Mutating a minibinder against endoribonuclease YbeY

The target, YbeY from Planctomycetota: MAPVVDVRLDAPVKRLEAERAWVQEHLAACLVHVAGRVARVTVEIIDDHRMSALHERFSNVPGTTDVLTFPASGPGEPVEVDIAVCVDEAARQSRARAHELRHELLLYALHGVLHCTGFDDRTPDDHARMHAEEDRILQAIGLGAVYAREERS

The starting 70-residue binder: MLSELDRRILRRLLERIKKDKGIDAEELLKFLEENKKSEKQIEIPLRDNGGVIYAKKTAKQFLELIEEAE

Co-folded model of the target and the binder:
């Protein structure tokens, strides 16, 4: 059964409909290649202000971040997850890396999904494994050349 | 008043608590009411860029969020 993928825009970023639609399509394509079962992924594209508010309200950590992931599923269950991705952080990174905004947003969303499938990013080795899996999936959906120009740790 | 996004996230956190405790919605509300004066925090794992972080809230705080979502 194919996963439900829903990418949404928060009110302050409604102008980004083209990015929303592109990310939804390509995230769905990524999920074909994710190990394990995924039932539902909901992504909200938000700005720095909203991310800081969510970060503080639900995790008591101040400040913005690039991605905040709210797993709804438990171990061994098909993945159900809500992911908030910060467009302002994506814009900062896309400028630094000569990416388009949508490419960074997709990466943040995929990163959030991989957290729910047993990947971690706490140590340098964990970061490397997650990065390799992201690259494998992005290559599988035809985006390898886009992300290959990026030096990632 | 909570935004639509905030209401959805709250619902997901409450669903996680129900799963973790093996209880239904009616039992969850009873649990929260019975514990609303406790300082003990309910911890639900989330993911930040840097790894696992926790939503840490008392039963009273969850009840307040539920009321605000109304």
């Amino acid at each position: 059964m194919a996963p439900v993928v829903d990418v949404r825009l928060d009110a302050p970023v409604k102008r980004l409909e083209a990015e929303r639609a592109w990310v939804q399509e390509h995230l769905a394509a990524c999920l074909v290649h994710v190990a394990g079962r995924v039932a539902r992924v909901t992504v909200e594209i938000i700005d720095d202000h909203r991310m800081s508010a969510l970060h503080e309200r639900f995790s008591n950590v101040p400040g913005t971040t690039d991605v905040l992931t709210f797993p709804a599923s438990g171990p061994g269950e098909p993945v159900e997850v809500d992911i908030a991705v910060c467009v302002d952080e994506a814009a900062r990174q896309s400028r630094a890396r000569a990416h388009e905004l949508r490419h960074e947003l997709l990466l943040y969303a995929l990163h959030g999904v991989l957290h729910c499938t047993g990947f971690d990013d706490r140590t340098p080795d964990d970061h490397a494994r997650m990065h390799a899996e992201e690259d494998r999936i992005l290559q599988a959906i035809g985006l390898g050349a886009v992300y290959a120009r990026e030096e990632r740790s | 008043m909570l935004s639509e996004l905030d209401r959805r996230i709250l619902r997901r956190l409450l669903e996680r608590i129900k799963k973790d405790k093996g209880i239904d919605a009616e039992e969850l509300l009873k649990f929260l009411e019975e514990n609303k004066k406790s300082e003990k925090q309910i911890e639900i794992p989330l993911r930040d860029n840097g790894g696992v972080i926790y939503a840490k809230k008392t039963a009273k705080q969850f009840l307040e969020l539920i009321e605000e979502a109304e």

The binder's first helix lay across a hydrophobic patch formed by the target's Leu54, Phe58 and Phe70, bordered by Arg50, Arg57, Glu44 and Asp82. Its first strand paired with the target's backbone at Thr69, near His115. All structures and changes in binding described here were computed, not measured. Each candidate was made from the best design so far, the incumbent, and compared with it.

1. Ile53→Phe enlarged a second-strand residue that rested on the target's Ser59. Predicted binding was reduced. The ring kept that contact and reached the target's Leu68, but the binder's Asp48 lost its hydrogen bond to the target's His55. The added bulk may have displaced the neighboring strand.

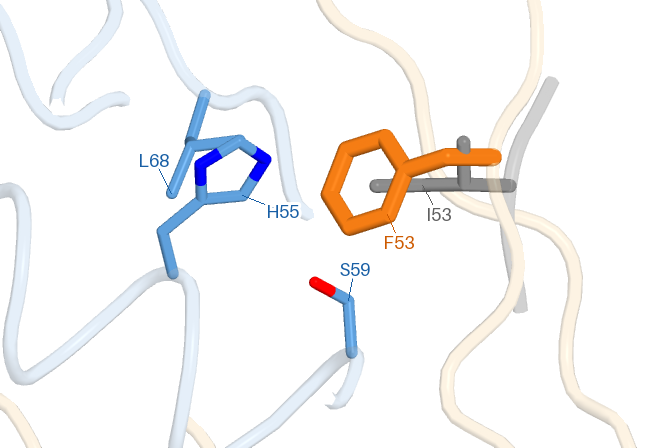
Ile53→Phe beside the target's His55, Ser59 and Leu68, with the old side chain gray, the new one orange and target residues blue. Throughout, dashed lines are the polar contacts of just the one model drawn; the text goes by what most predictions agree on, which may be fewer bonds.

2. Arg47→Asp reversed the charge of a residue that paired with the target's Thr69, packed against and hydrogen-bonded to His115, and formed a salt bridge with Asp120. The modelled interface deteriorated, and no reliable pose emerged. A short carboxylate would probably cover less surface and be repelled by the target's Asp120.

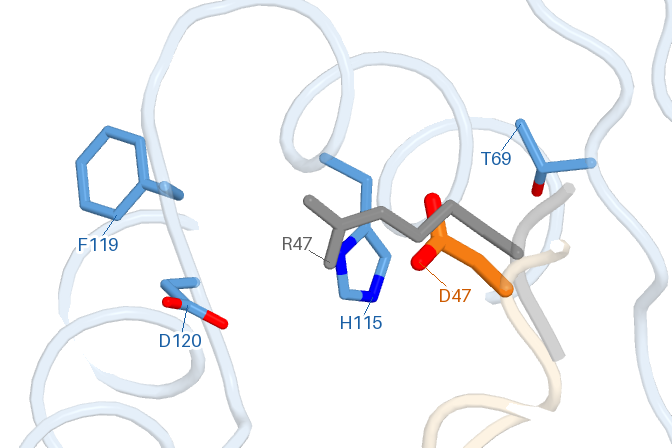
Arg47→Asp with the target's Thr69, His115, Phe119 and Asp120.

3. Ile9→Leu was combined with Pro45→Ile. Ile9 sat on the target's Leu54, Phe58 and Phe70, while Pro45 only grazed its Pro71. The pair was expected to hurt binding. The complex could not be modelled with confidence, so the contacts offered no explanation, and either mutation could have been responsible.

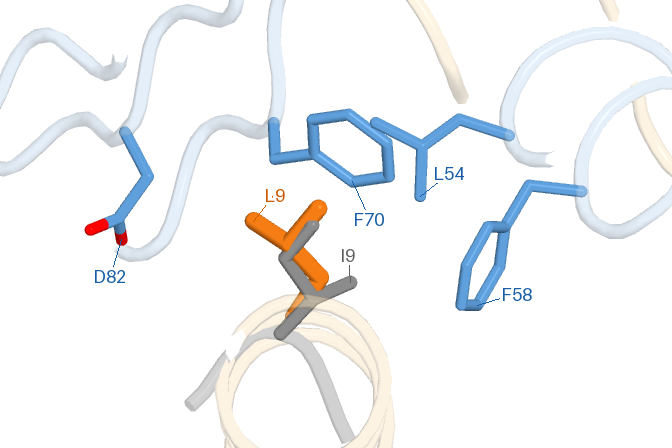
Ile9→Leu with the target's Leu54, Phe58, Phe70 and Asp82.

4. Arg8→Lys altered a helix residue that formed a salt bridge with the target's Glu44 and lay against the target's own Arg8, despite their like charges. This candidate was a poorer predicted binder, with an uncertain placement. Positive charge alone was apparently insufficient; arginine's flat guanidinium group can stack and donate hydrogen bonds in ways lysine cannot.

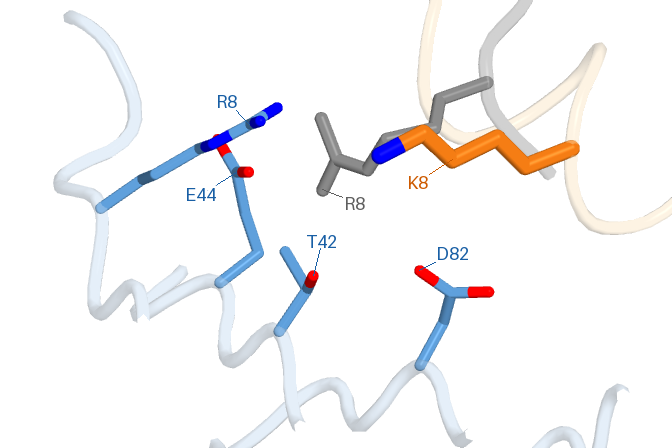
Arg8→Lys with the target's Arg8, Thr42, Glu44 and Asp82.

5. Asp6→Glu came with Arg47→Tyr. Asp6 touched the target's Phe58 and formed salt bridges with Arg50 and Arg57; Arg47 engaged the target's Thr69, His115 and Asp120. The modelled interface improved greatly, and this candidate became the incumbent. Glu6 kept the contacts with Arg57 and Phe58. Tyr47 gave up the salt bridge but preserved the strand pairing, packed against the target's Thr69, Pro71, His115 and Cys116, and hydrogen-bonded to the His115 backbone. The binder's Asp48 and Ser49's precursor, Asn49, gained backbone hydrogen bonds to the target's His115 and His111, respectively. The ring plausibly seated the strand more snugly, although neither mutation was tested alone.

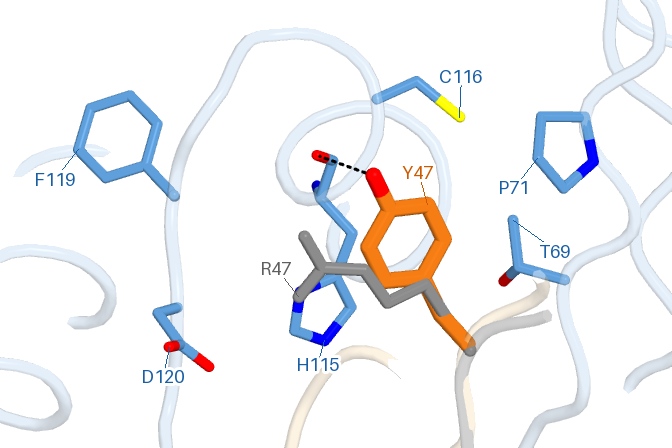
Arg47→Tyr with the target's Thr69, Pro71, His115, Cys116, Phe119 and Asp120.

6. Arg8→His was paired with Lys57→Phe. In the incumbent, Arg8 bridged the target's Glu44 and Asp82, while Lys57 touched the target's Phe58 and hydrogen-bonded to its Arg57 backbone. Together they were predicted to impair binding. His8 made only a hydrogen bond to Asp82, and Phe57 kept the packing without the hydrogen bond. Either loss of polar bonding could account for the result.

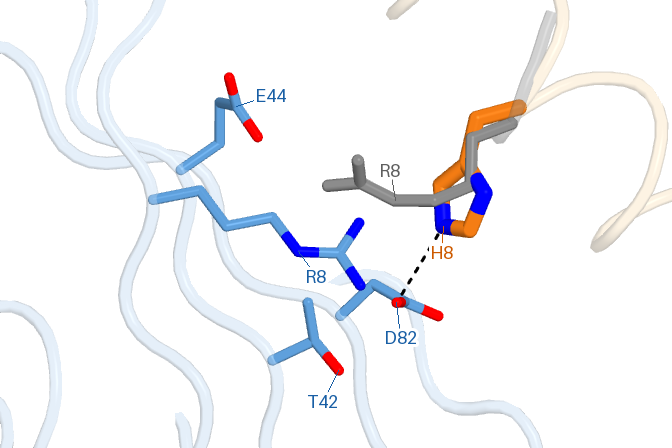
Arg8→His with the target's Arg8, Thr42, Glu44 and Asp82.

7. Leu5→Val shortened a side chain that lay against the target's Glu44, Arg50 and Leu54. Predicted binding was improved, and the mutation was carried forward. Val5 left Arg50 but added contacts with the target's Asp10 and Ile46, and the binder's Glu6 reached Leu54. The compact side chain probably let this end of the helix settle closer, even though the binder's Arg8 lost its bridge to the target's Asp82.

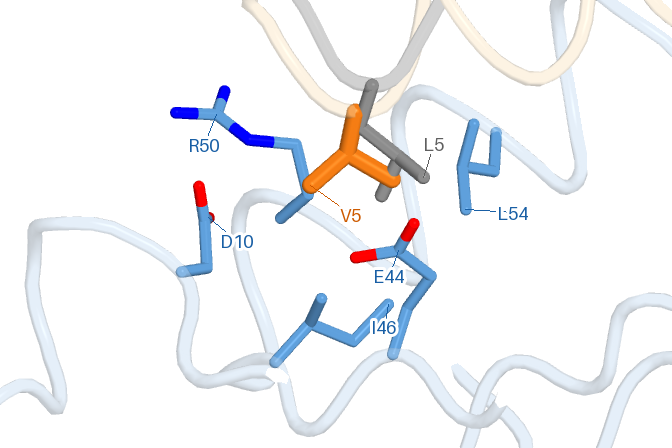
Leu5→Val with the target's Asp10, Glu44, Ile46, Arg50 and Leu54.

8. Leu46→Ala trimmed a first-strand residue resting on the target's Phe70. The candidate was a poorer predicted binder. Alanine still touched Phe70, but the adjacent Tyr47 lost its hydrogen bond to the target's His115 and its contact with Cys116, and the binder's Asn49 lost its bond to the target's His111. Hydrophobic bulk here seemed to help position the strand.

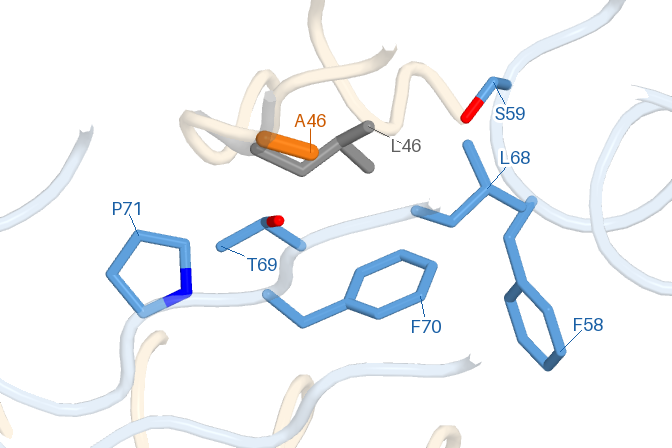
Leu46→Ala with the target's Phe58, Ser59, Leu68, Thr69, Phe70 and Pro71.

9. Arg12→Ala, Leu46→Met and Asn49→Ser were made together. Arg12 formed a salt bridge with the target's Asp82 but lay near its like-charged Arg40. Leu46 touched the target's Phe70, and Asn49 bonded to the target's Asp66 and, through its backbone, to His111 and His115. The modelled interface improved, making this the incumbent. Ala12 barely met the target, Met46 spread across Phe58, Ser59 and Phe70, and Ser49 kept only the backbone bonds. Broader hydrophobic packing and relief of charge repulsion were both plausible causes, but could not be separated.

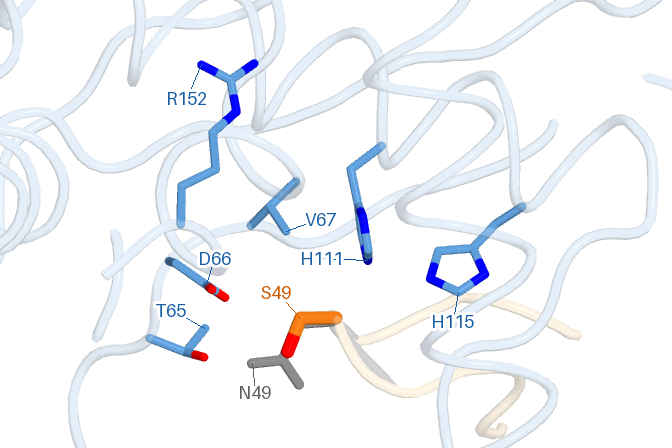
Asn49→Ser with the target's Thr65, Asp66, Val67, His111, His115 and Arg152.

10. Ile9→Val removed a methyl group from the residue covering the target's Leu54, Phe58 and Phe70. Predicted binding was essentially unchanged, and the incumbent stayed. Valine lost Leu54 but held both phenylalanines, suggesting that a smaller β-branched side chain could cover enough of the patch.

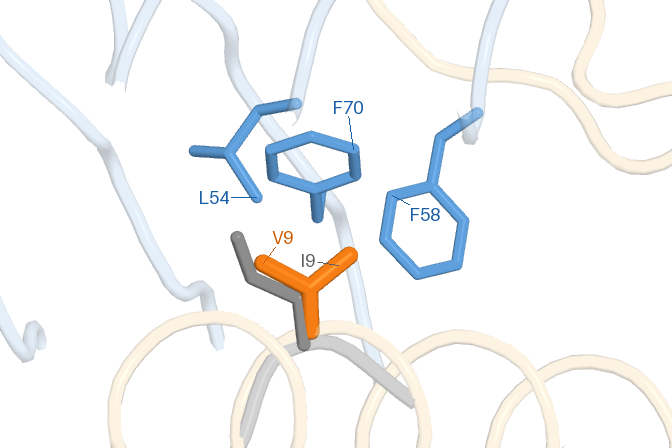
Ile9→Val with the target's Leu54, Phe58 and Phe70.

11. Leu13→Gly accompanied Leu65→Ile. Leu13 lay on the target's Phe58, and Leu65, in the third helix, on its Arg57. The pair was predicted to impair binding severely. Ile65 kept its contact, whereas Gly13 had no stable partner, and the binder's Val5, Arg8 and Tyr47 each lost some packing. Glycine was the likelier cause, since it both removes hydrophobic surface and tends to destabilize helices, but it was not tried separately.

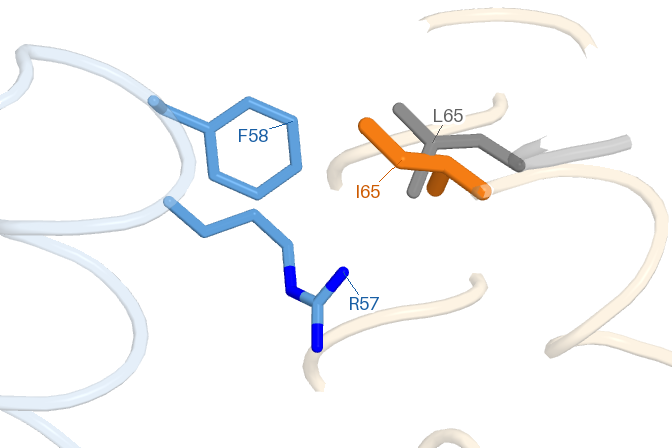
Leu65→Ile with the target's Arg57 and Phe58.

12. Glu15→Lys reversed the charge of a residue that just brushed the target's Ala72. Predicted binding hardly moved, and the mutation was not retained. Lys15 packed against Ala72 and formed a salt bridge with the target's Glu80, but the binder's Lys19 lost its own bridge to Glu80. One ion pair had apparently replaced another.

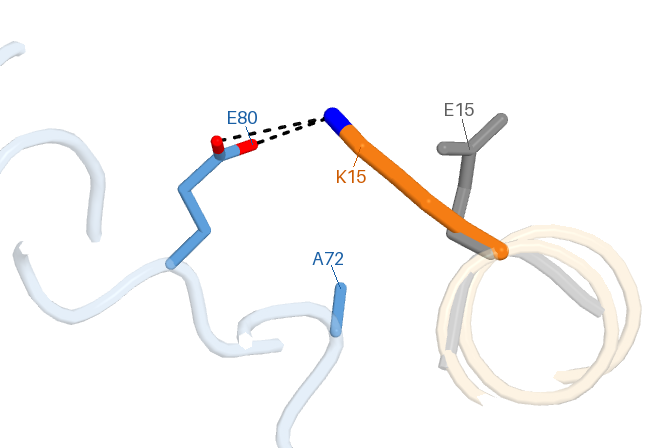
Glu15→Lys with the target's Ala72 and Glu80.

13. Ala12→Arg was joined by Met46→Lys. Ala12 lightly touched the target's Phe70, Pro71, Ala72 and Asp82, while Met46 covered its Phe58, Ser59 and Phe70. The modelled interface deteriorated sharply. Arg12 regained the bridge to Asp82, again near the target's Arg40, and Lys46 held no lasting contact. Because earlier incumbents had tolerated Arg12, placing a charge on the hydrophobic patch at position 46 was the more probable, though unproven, cause.

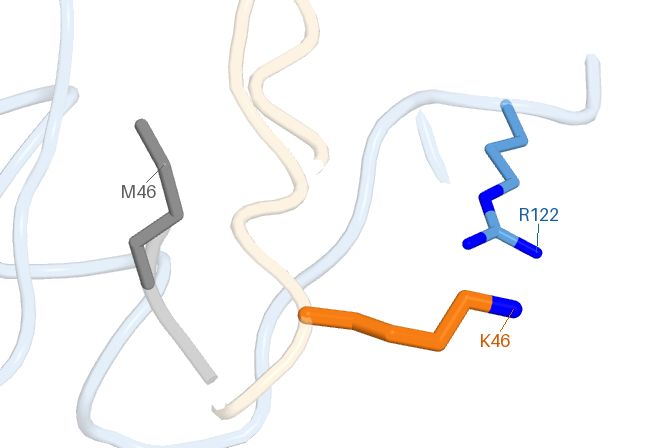
Met46→Lys with the target's Arg122, the old binder laid onto the new pose.

14. Glu6→Ile and Glu15→Leu replaced two acidic residues with hydrophobic ones. Glu6 touched the target's Leu54 and formed a salt bridge with its Arg57; Glu15 scarcely reached its Ala72. These mutations were expected to hurt binding. Ile6 packed against the target's Phe58 and Leu15 against Ala72, but the salt bridge disappeared, as did the contact between the binder's Val5 and the target's Leu54. The new packing evidently did not compensate, though the two mutations' shares were unresolved.

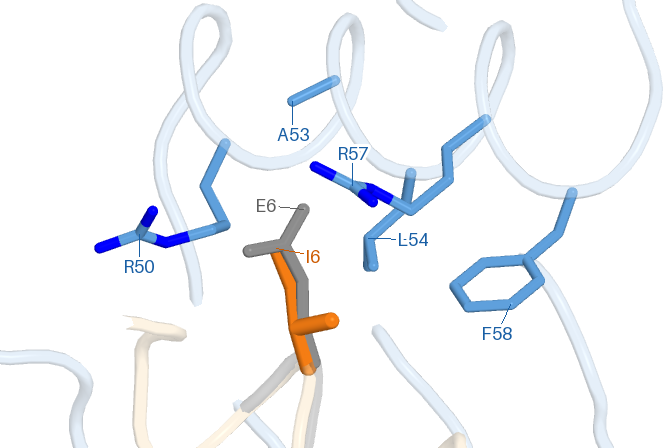
Glu6→Ile with the target's Arg50, Ala53, Leu54, Arg57 and Phe58.

15. Ser3→Thr added a methyl group just ahead of the first helix, where serine made only glancing contact with the target's Arg50. This made no appreciable difference to predicted binding, and the incumbent stood. Thr3 packed against Arg50, but a contact at this edge was probably too exposed to matter.

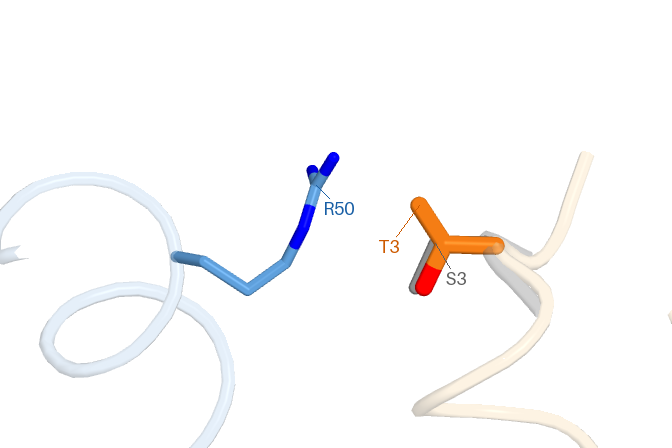
Ser3→Thr with the target's Arg50.

16. Asp48→Trp and Gly50→Tyr put aromatic residues in and beside the turn between the binder's strands. Asp48 formed a salt bridge with the target's Arg122 and a backbone bond to its His115; Gly50 bonded to the backbone of the target's Asp121 and Arg122. The result was a far poorer predicted binder. Those backbone bonds survived, but the salt bridge went, along with hydrogen bonds from the binder's Tyr47 to His115 and Gly51 to Arg122. Lost charge pairing, crowding or strain in the turn could each have contributed.

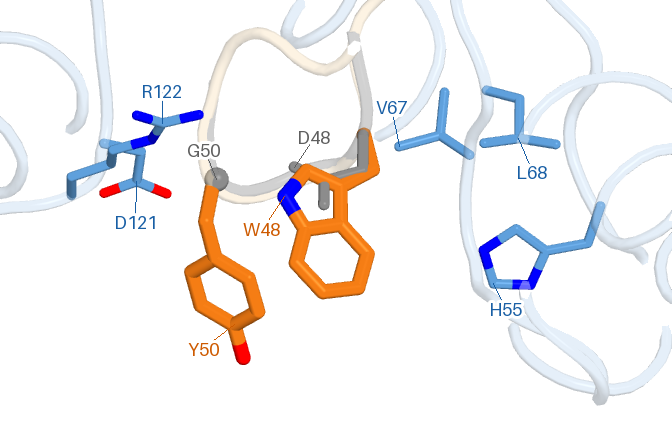
Asp48→Trp and Gly50→Tyr with the target's His55, Val67, Leu68, Asp121 and Arg122.

17. Glu68→Met neutralized a third-helix residue that formed a salt bridge with the target's Arg57. Predicted binding stayed about level, and the mutation was not adopted. Methionine only skimmed Arg57, so the bridge seemed dispensable, perhaps because the binder's Glu6 also paired with that arginine.

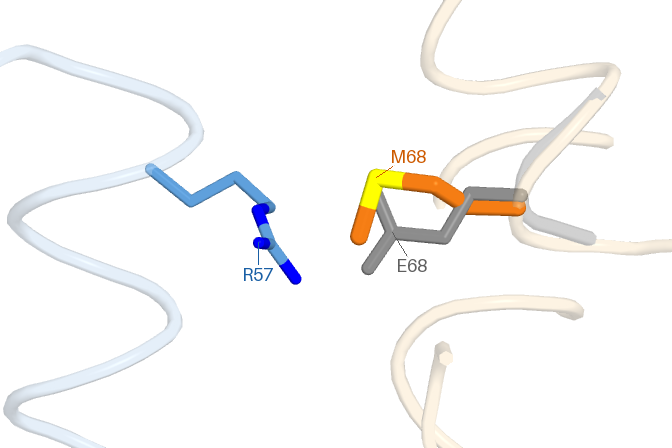
Glu68→Met with the target's Arg57.

Candidate 9 was the best design overall, a far better predicted binder than the start, with a confidently modelled interface. It carried Leu5→Val, Asp6→Glu, Arg12→Ala, Leu46→Met, Arg47→Tyr and Asn49→Ser.

Its sequence: MLSEVERRILRALLERIKKDKGIDAEELLKFLEENKKSEKQIEIPMYDSGGVIYAKKTAKQFLELIEEAE

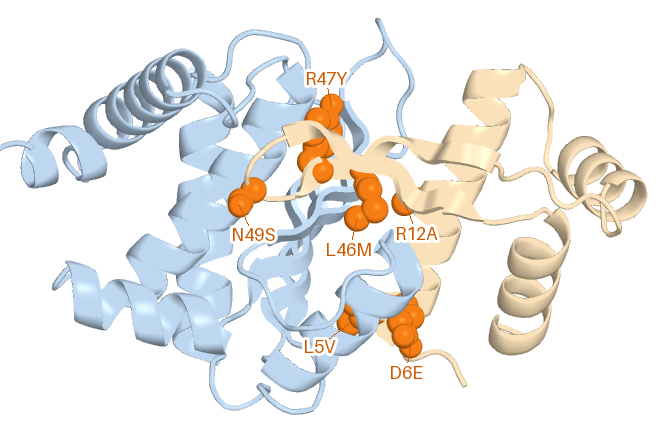
The final complex, with the target pale blue, the binder pale orange and side chains that differ from the start as orange spheres.

The predictions favored hydrophobic cover for the target's Leu54, Phe58 and Phe70: a compact valine at binder position 5, isoleucine or valine at 9, leucine at 13 and a long nonpolar side chain such as methionine at 46. Around this patch they favored arginine at 8 for the target's Glu44, and an acidic residue at 6 for its Arg57. On the binder's strand they favored tyrosine at 47, against the target's Thr69, Pro71, His115 and Cys116, followed by aspartate at 48 and a turn of small residues whose backbone bonded to the target's His111, His115, Asp121 and Arg122. Several of these preferences rested on combined mutations.

The predictions argued against lysine at 8, alanine at 46, aspartate at 47 and phenylalanine at 53. On less direct evidence, they also disfavored glycine at 13, lysine at 46 and bulky aromatics at 48 and 50. Single changes at the peripheral positions 3, 15 and 68 added or removed contacts with little effect on predicted binding.